Designing an antibody Fv against a Roseibacillus DUF2007 protein

The target was a DUF2007 domain-containing protein from Roseibacillus, possibly just one domain of it. The site consisted mainly of helices, along with neighbouring loops and the edge of a strand, and it mixed hydrophobic and charged side chains.

Target sequence: MKELFRHHDHAKVGLLESILTEAGIEIFLRNRNLTMSGLSEIPIPEFYPAICVVNEEDEERALQIVSTFLEDEKRPLGEDWTCPSCKESVPDSMSECWNCQTAAEPVG

Starting Fv: VH: EVQLVESGGGLVQPGGSLRLSCAASGFTHRVPMMHWVRQAPGKGLEWVASILLGPGDTYYADSVKGRFTISADTSKNTAYLQMNSLRAEDTAVYYCARHGHYNKIYWGQGTLVTVSS VL: DIQMTQSPSSLSASVGDRVTITCRASQRVYSDNGFAWYQQKPGKAPKLLIYSASSLASGVPSRFSGSRSGTDFTLTISSLQPEDFATYYCQQVHRDGTRTFGQGTKVEIK

Predicted complex (target, then binder):
Amino acid sequence: MKELFRHHDHAKVGLLESILTEAGIEIFLRNRNLTMSGLSEIPIPEFYPAICVVNEEDEERALQIVSTFLEDEKRPLGEDWTCPSCKESVPDSMSECWNCQTAAEPVG
Amino acid sequence: EVQLVESGGGLVQPGGSLRLSCAASGFTHRVPMMHWVRQAPGKGLEWVASILLGPGDTYYADSVKGRFTISADTSKNTAYLQMNSLRAEDTAVYYCARHGHYNKIYWGQGTLVTVSS
Amino acid sequence: DIQMTQSPSSLSASVGDRVTITCRASQRVYSDNGFAWYQQKPGKAPKLLIYSASSLASGVPSRFSGSRSGTDFTLTISSLQPEDFATYYCQQVHRDGTRTFGQGTKVEIK
Repeated sequence: MKELFRHHDHAKVGLLESILTEAGIEIFLRNRNLTMSGLSEIPIPEFYPAICVVNEEDEERALQIVSTFLEDEKRPLGEDWTCPSCKESVPDSMSECWNCQTAAEPVG
Repeated sequence: EVQLVESGGGLVQPGGSLRLSCAASGFTHRVPMMHWVRQAPGKGLEWVASILLGPGDTYYADSVKGRFTISADTSKNTAYLQMNSLRAEDTAVYYCARHGHYNKIYWGQGTLVTVSS
Repeated sequence: DIQMTQSPSSLSASVGDRVTITCRASQRVYSDNGFAWYQQKPGKAPKLLIYSASSLASGVPSRFSGSRSGTDFTLTISSLQPEDFATYYCQQVHRDGTRTFGQGTKVEIK
């Protein structure tokens, strides 16, 4: 297996997981349970969630998808928002809290 | 509030054309992938087409390949399905769907396409 | 196209029963990642229940579970509830990026 992507941001890893799966690419997630337990507070990259491609024949296509996604993300984003339910800081790109799934409050 | 709204359905004769639209609203992020799924009256679900917005890759069911074209305008968060050479068996409710974070999938209400003489 | 065949096509069961639905691929399924179970109630859009063959979607009750053995995928409802009356569909994303739904299994409550 080849590691494609590693990041402390669960929402980013989760979105890439969806994109790769929908493109028919077999992947494996490392450290999913560690980050779901709150270990994302520890700034140690070995504990970050990681996406691996299982089959070598998919590596080039998978890297292209990840690269395109990362290029697209360089556009400016709005500010993070605070979940009204659990008080977690949530990226602007998310319409629901990653921790408790509470919907973002409408932007006034 | 996250919403997907399909439009463009209606009655059309065999051999005719329709263009369906799926407008996404309430999302604060780009739409990475959009899908069209149809359901004939009293029948099961059938996937029709998908588009991966970043690379632009498109995918089609064999039953529609060569006749239907999926496209998107990422600046408007809108996907389209151009349906040409319509047949009676294309009669169905057409749903659009899109991914969010954490493998969440949002669906529209559906739009009815009826192909009959 | 790869065919996904569900069995049974319909069933009737009582509240509290254990219900099992099987989905078989006509050829080797590329991975668990692209396999999902959906629930659809009359007049409504489908709802995701299980993704990646065995992962429970957000907000789905724990009485639902999924598993895989070879080309057979299984949805289990451990204790059927009245709100579980619905039609259930499997879906597989294939290596070429195409998708196939099973034909559906209608679950009726006695």

Nothing here was made or assayed, so all structures and binding effects are predictions. Residues are numbered sequentially along each chain, rather than by an antibody scheme. Binder residues are marked VH or VL, and the rest belong to the target. Each swap was made on the baseline, the best design up to that point.

Trial 1. VH Lys104Arg exchanged one positive side chain for another in CDR-H3. The starting Fv could not be placed reliably on the target, so the lysine had no known partners. On a quick pass, the prediction was binding-neutral. The placement remained uncertain, and the baseline stood.

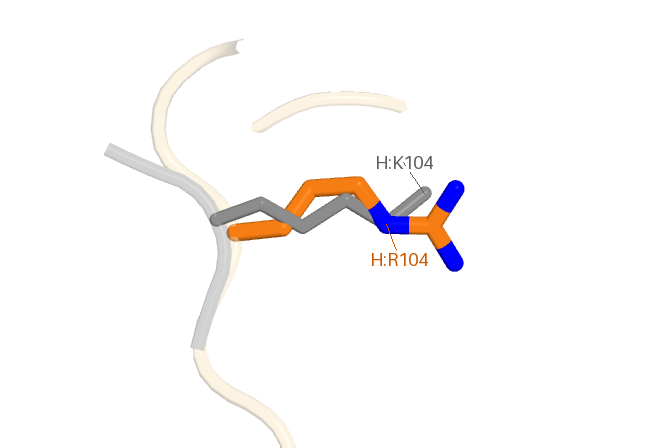
VH Lys104Arg, with no target residue near enough to draw; close-ups show the old side chain in gray, the new in orange and target residues in blue. Dashes in these pictures mark polar contacts in a single prediction; a bond that most other predictions lack is treated as absent in the text.

Trial 2. VH Tyr102Leu replaced a CDR-H3 aromatic whose contacts were likewise unknown. The Fv was now predicted to bind more readily, and this became the baseline. A credible pose emerged, with the leucine resting against Glu17 and Ser18. A smaller, nonpolar side chain may have let the loop settle against that helix.

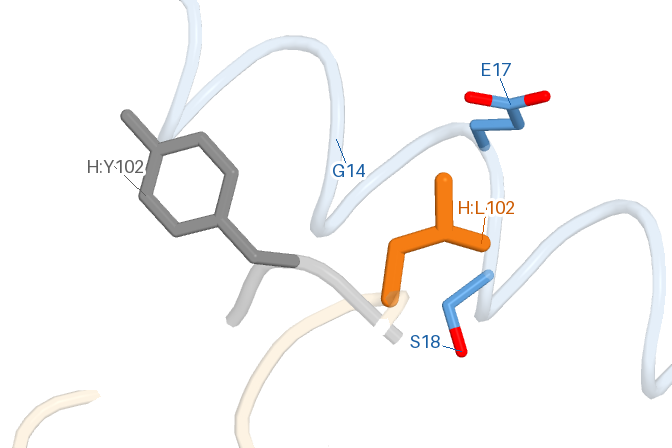
VH Tyr102Leu with target Gly14, Glu17 and Ser18.

Trial 3. VL Arg95Lys changed a CDR-L3 arginine that formed salt bridges with Glu57 and Asp58. Predicted binding went down, and the swap was dropped. The Fv no longer docked convincingly. Since lysine kept the charge, the cause was unclear; this baseline's pose may simply have been fragile.

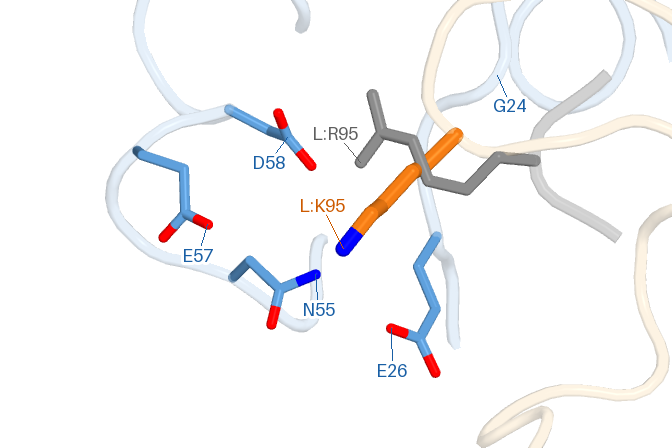
VL Arg95Lys with target Gly24, Glu26, Asn55, Glu57 and Asp58.

Trial 4. VH Gly100Leu added a side chain in CDR-H3, where glycine only grazed Leu15. The swap looked binding-neutral in the model and was not kept. Leucine also just brushed Leu15, so its extra hydrophobic surface apparently found little to cover.

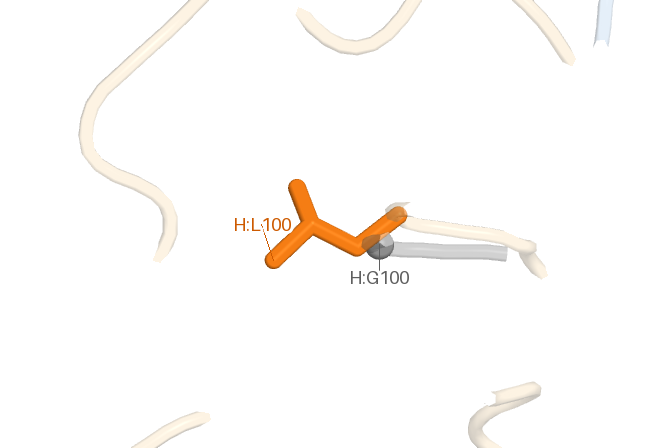
VH Gly100Leu, with no target residue near enough to draw.

Trial 5. VH Leu102His altered the residue lying against Glu17 and Ser18. The resulting Fv was predicted to bind less readily, so leucine stayed. With histidine, as with tyrosine, no dependable pose was found. This suggested that the spot suited an aliphatic side chain better than a flat ring bearing polar atoms.

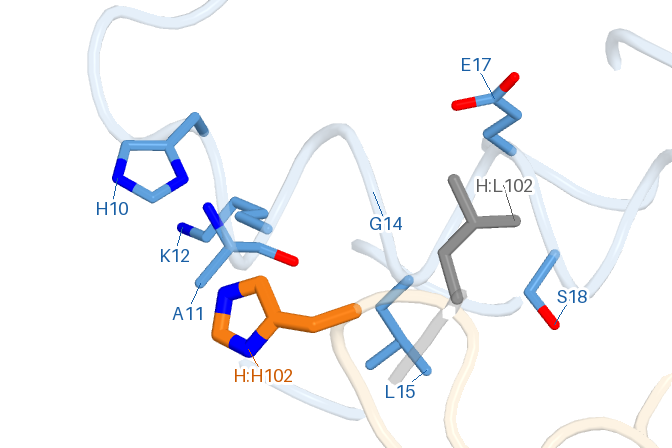
VH Leu102His with nearby target residues, including Gly14, Glu17 and Ser18.

Trial 6. VL Arg99Lys changed a CDR-L3 arginine that lay against Glu22, forming a salt bridge with it and a hydrogen bond to its backbone. Predicted binding went up, giving a new baseline. Lysine kept all those interactions, and the differences lay elsewhere. VH His35 traded its hydrogen bond to Glu22 for a packing contact, VH His99 met Ser18, and VH His101 met Ala11. Meanwhile VH Leu102 left Ser18, and VL Asn33 left Thr21. Perhaps the slimmer side chain let its neighbours settle better around the helix.

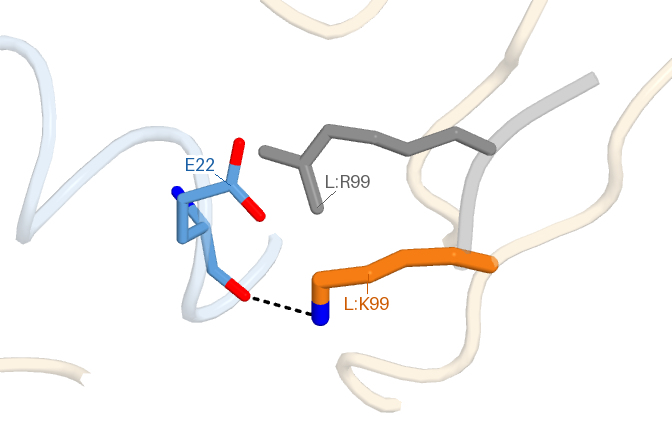
VL Arg99Lys with target Glu22.

Trial 7. VL Arg95Lys was tried on this baseline, where arginine again paired with Glu57 and Asp58. The prediction came out binding-neutral, and arginine was retained. Lysine reached only Glu57, so the bridge to Asp58 seemed dispensable in this setting.

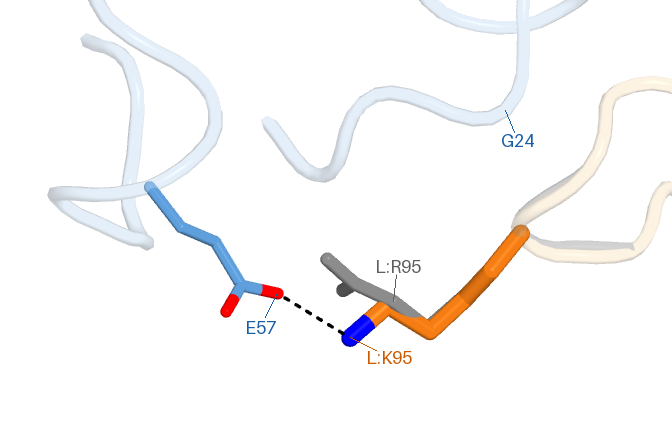
VL Arg95Lys with target Gly24 and Glu57.

Trial 8. VL Arg95Tyr put an uncharged ring in place of the same partner of Glu57 and Asp58. The modelled Fv bound less readily, and the swap was discarded. Tyrosine made only slight contact with Gly24, the pose moved, and VH His101 lost Ala11. The bulky ring may have disturbed the docking, but this trial could not separate that effect from the loss of charge.

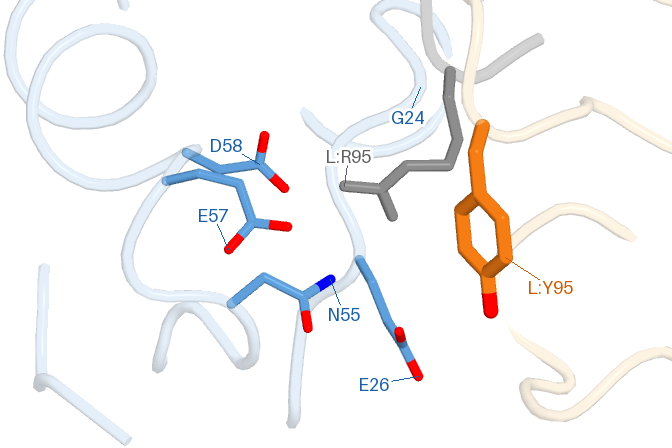
VL Arg95Tyr with target Gly24, Glu26, Asn55, Glu57 and Asp58.

Trial 9. VL Ser31Pro placed a rigid residue in CDR-L1, where serine touched Glu26. Predicted binding stayed put, as did the baseline. In a shifted pose, proline lay along Gly24, Ile25 and Glu26. VH Asn103 reached Gly14, and VL Asn33 gained a hydrogen bond to Thr21 while losing its packing against Ile27. VL Asp32 also came near Glu26, and repulsion between these acids may have offset the gains.

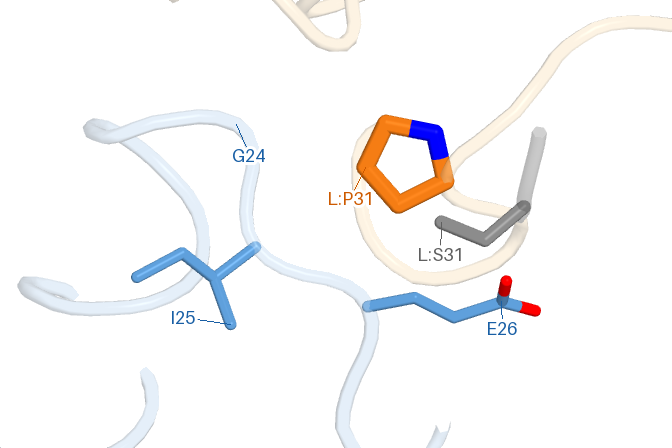
VL Ser31Pro with target Gly24, Ile25 and Glu26.

Trial 10. VH Asn103Gln lengthened a CDR-H3 amide that hydrogen-bonded to Ser18. The swap appeared neutral for computed binding and was left out. Glutamine leaned on Ser18 without the hydrogen bond, suggesting that the bond was worth little more than simple contact.

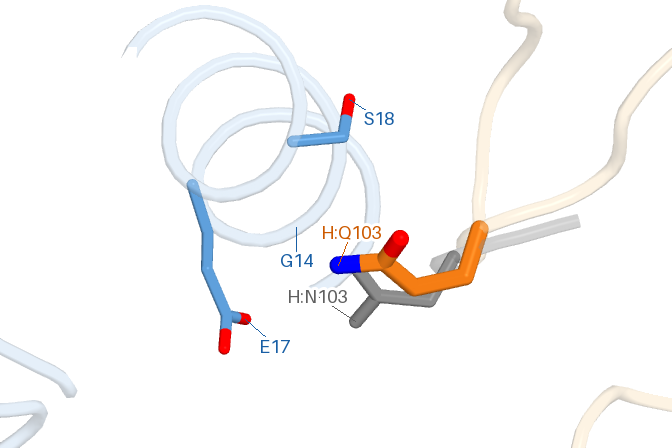
VH Asn103Gln with target Gly14, Glu17 and Ser18.

Trial 11. VH Pro55Ser removed a CDR-H2 proline that sat against Thr68. The Fv was predicted to bind as before, so proline remained. Serine scarcely reached Thr68, the pose moved, and VH Asp57 lost a salt bridge to Arg61. Neither interaction seemed essential.

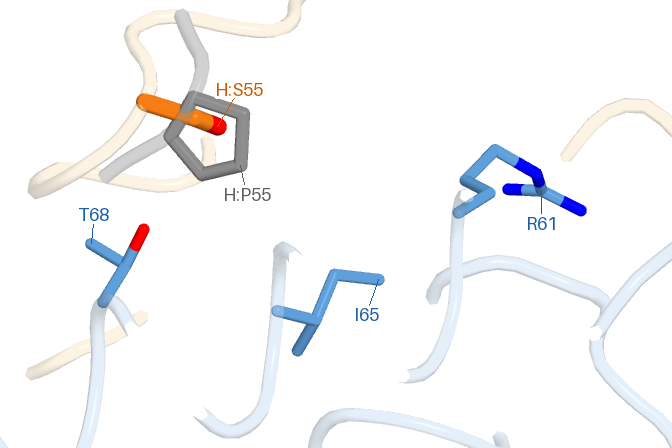
VH Pro55Ser with target Arg61, Ile65 and Thr68.

Trial 12. VH Pro32Asn replaced a CDR-H1 proline nestled against the hydrophobic Leu15 and Ile19. Predicted binding went up sharply, and this became the baseline. Asparagine itself hardly met either residue. However, the pose shifted, and VH His29 now lay against Leu15 and Phe69 and hydrogen-bonded to Glu73. Proline restricts the backbone, so removing it probably freed the loop to bring that histidine into place.

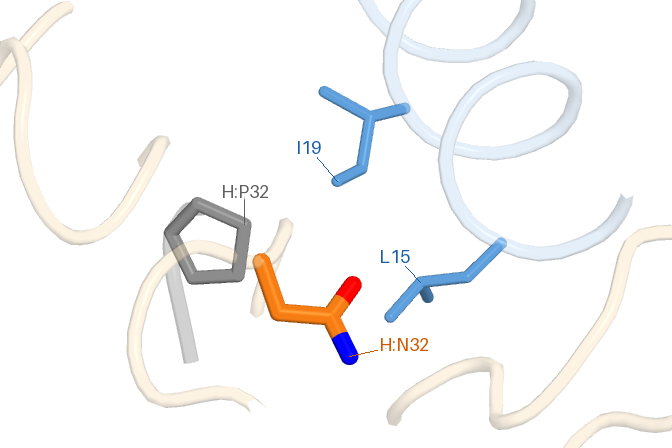
VH Pro32Asn with target Leu15 and Ile19.

Trial 13. VL Arg95Lys was revisited on the new baseline, with arginine still bridging to Glu57 and Asp58. The model found it binding-neutral, and it was not adopted. Lysine paired with both acids this time, so the two basic side chains looked interchangeable here.

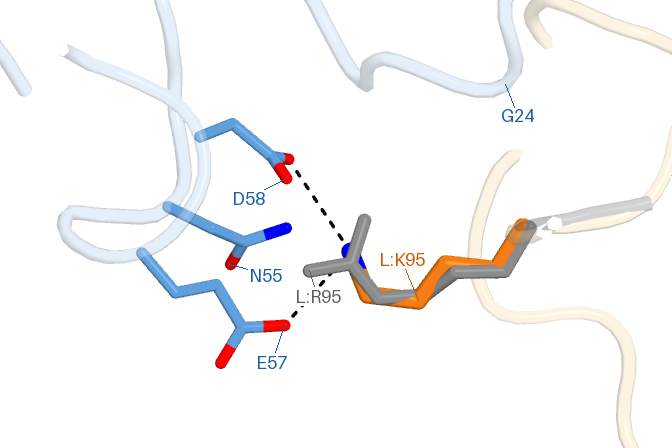
VL Arg95Lys with target Gly24, Asn55, Glu57 and Asp58.

Trial 14. VL Tyr30Phe removed the hydroxyl from a CDR-L1 ring resting on Gly24 and Glu26. The Fv was expected to bind as before, and tyrosine was kept. Phenylalanine covered the same residues, implying that the hydroxyl added little.

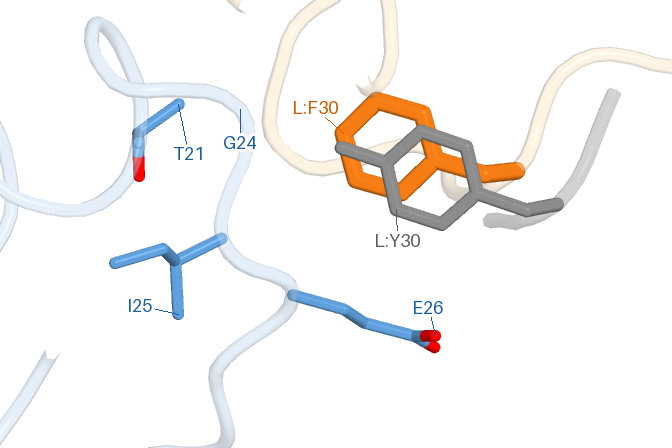
VL Tyr30Phe with target Thr21, Gly24, Ile25 and Glu26.

Trial 15. VL Arg95Ser substituted a small, neutral residue for the arginine paired with Glu57 and Asp58. Predicted binding stayed put, leaving the baseline unchanged. Serine lost the salt bridges and only skimmed Ala23 and Gly24. The charge was therefore probably unnecessary on this baseline. Tyrosine's earlier setback may have reflected its bulk or the less secure baseline of the time.

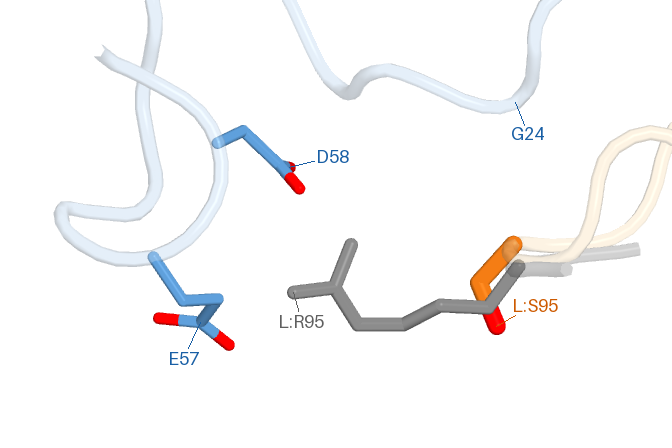
VL Arg95Ser with target Gly24, Glu57 and Asp58.

Trial 16. VH His99Phe changed a CDR-H3 histidine that lay against Ser18 and Glu22 and hydrogen-bonded to the latter. The prediction was binding-neutral, so histidine stayed. Phenylalanine kept the packing without the hydrogen bond, suggesting that filling the space was enough.

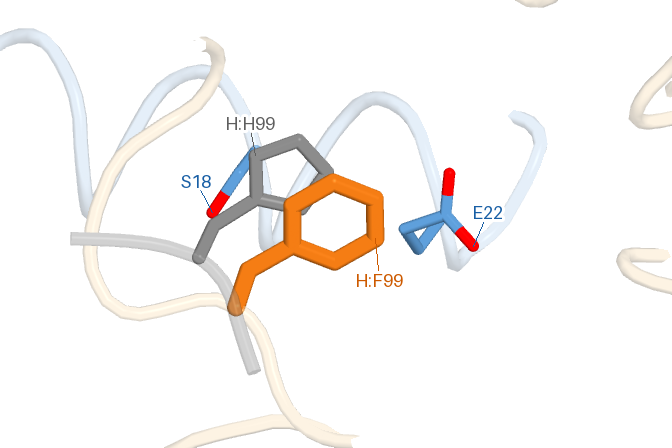
VH His99Phe with target Ser18 and Glu22.

The best design carried VH Pro32Asn/Tyr102Leu and VL Arg99Lys. It was predicted to bind far better than the start, although its interface was modelled with only moderate confidence.

Final Fv: VH: EVQLVESGGGLVQPGGSLRLSCAASGFTHRVNMMHWVRQAPGKGLEWVASILLGPGDTYYADSVKGRFTISADTSKNTAYLQMNSLRAEDTAVYYCARHGHLNKIYWGQGTLVTVSS VL: DIQMTQSPSSLSASVGDRVTITCRASQRVYSDNGFAWYQQKPGKAPKLLIYSASSLASGVPSRFSGSRSGTDFTLTISSLQPEDFATYYCQQVHRDGTKTFGQGTKVEIK

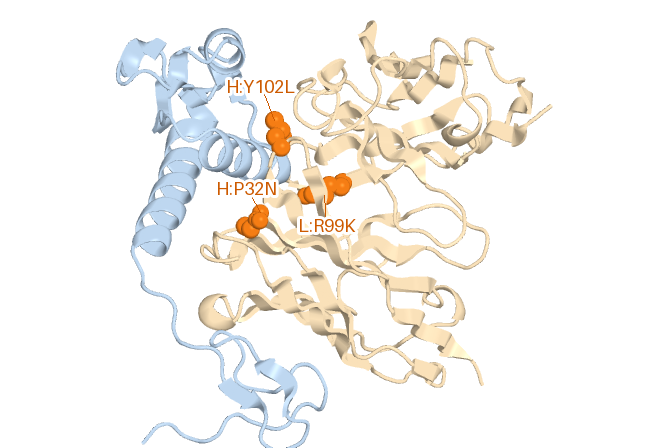
The final complex, with the target pale blue, the binder pale orange and side chains that differ from the start as orange spheres.

The predictions favored a binder that gripped the helix running from His10 to Ala23. Against Glu17 and Ser18, they preferred leucine at VH 102 to tyrosine or histidine. At Glu22, which VH Met33, VH His35, VH His99 and VL Val93 also contacted, they preferred lysine to arginine at VL 99. The largest predicted gain came from asparagine replacing proline at VH 32, apparently letting VH His29 reach Leu15, Phe69 and Glu73. Nearby, VH Arg30 paired with Asp72, VH Val31 lay on Thr68 and Phe69, and VH Leu52 covered Ile19 and Ile65, though these positions were never varied.

The models were more permissive at VH 55, 99, 100 and 103 and at VL 30 and 31, each of which accepted the one alternative tried. In the final setting, VL 95 took arginine, lysine or serine about equally well. Overall, the predictions favored avoiding proline at VH 32, polar rings at VH 102 and, more tentatively, tyrosine at VL 95. They also suggested that how the loops were seated mattered more than keeping every hydrogen bond or salt bridge.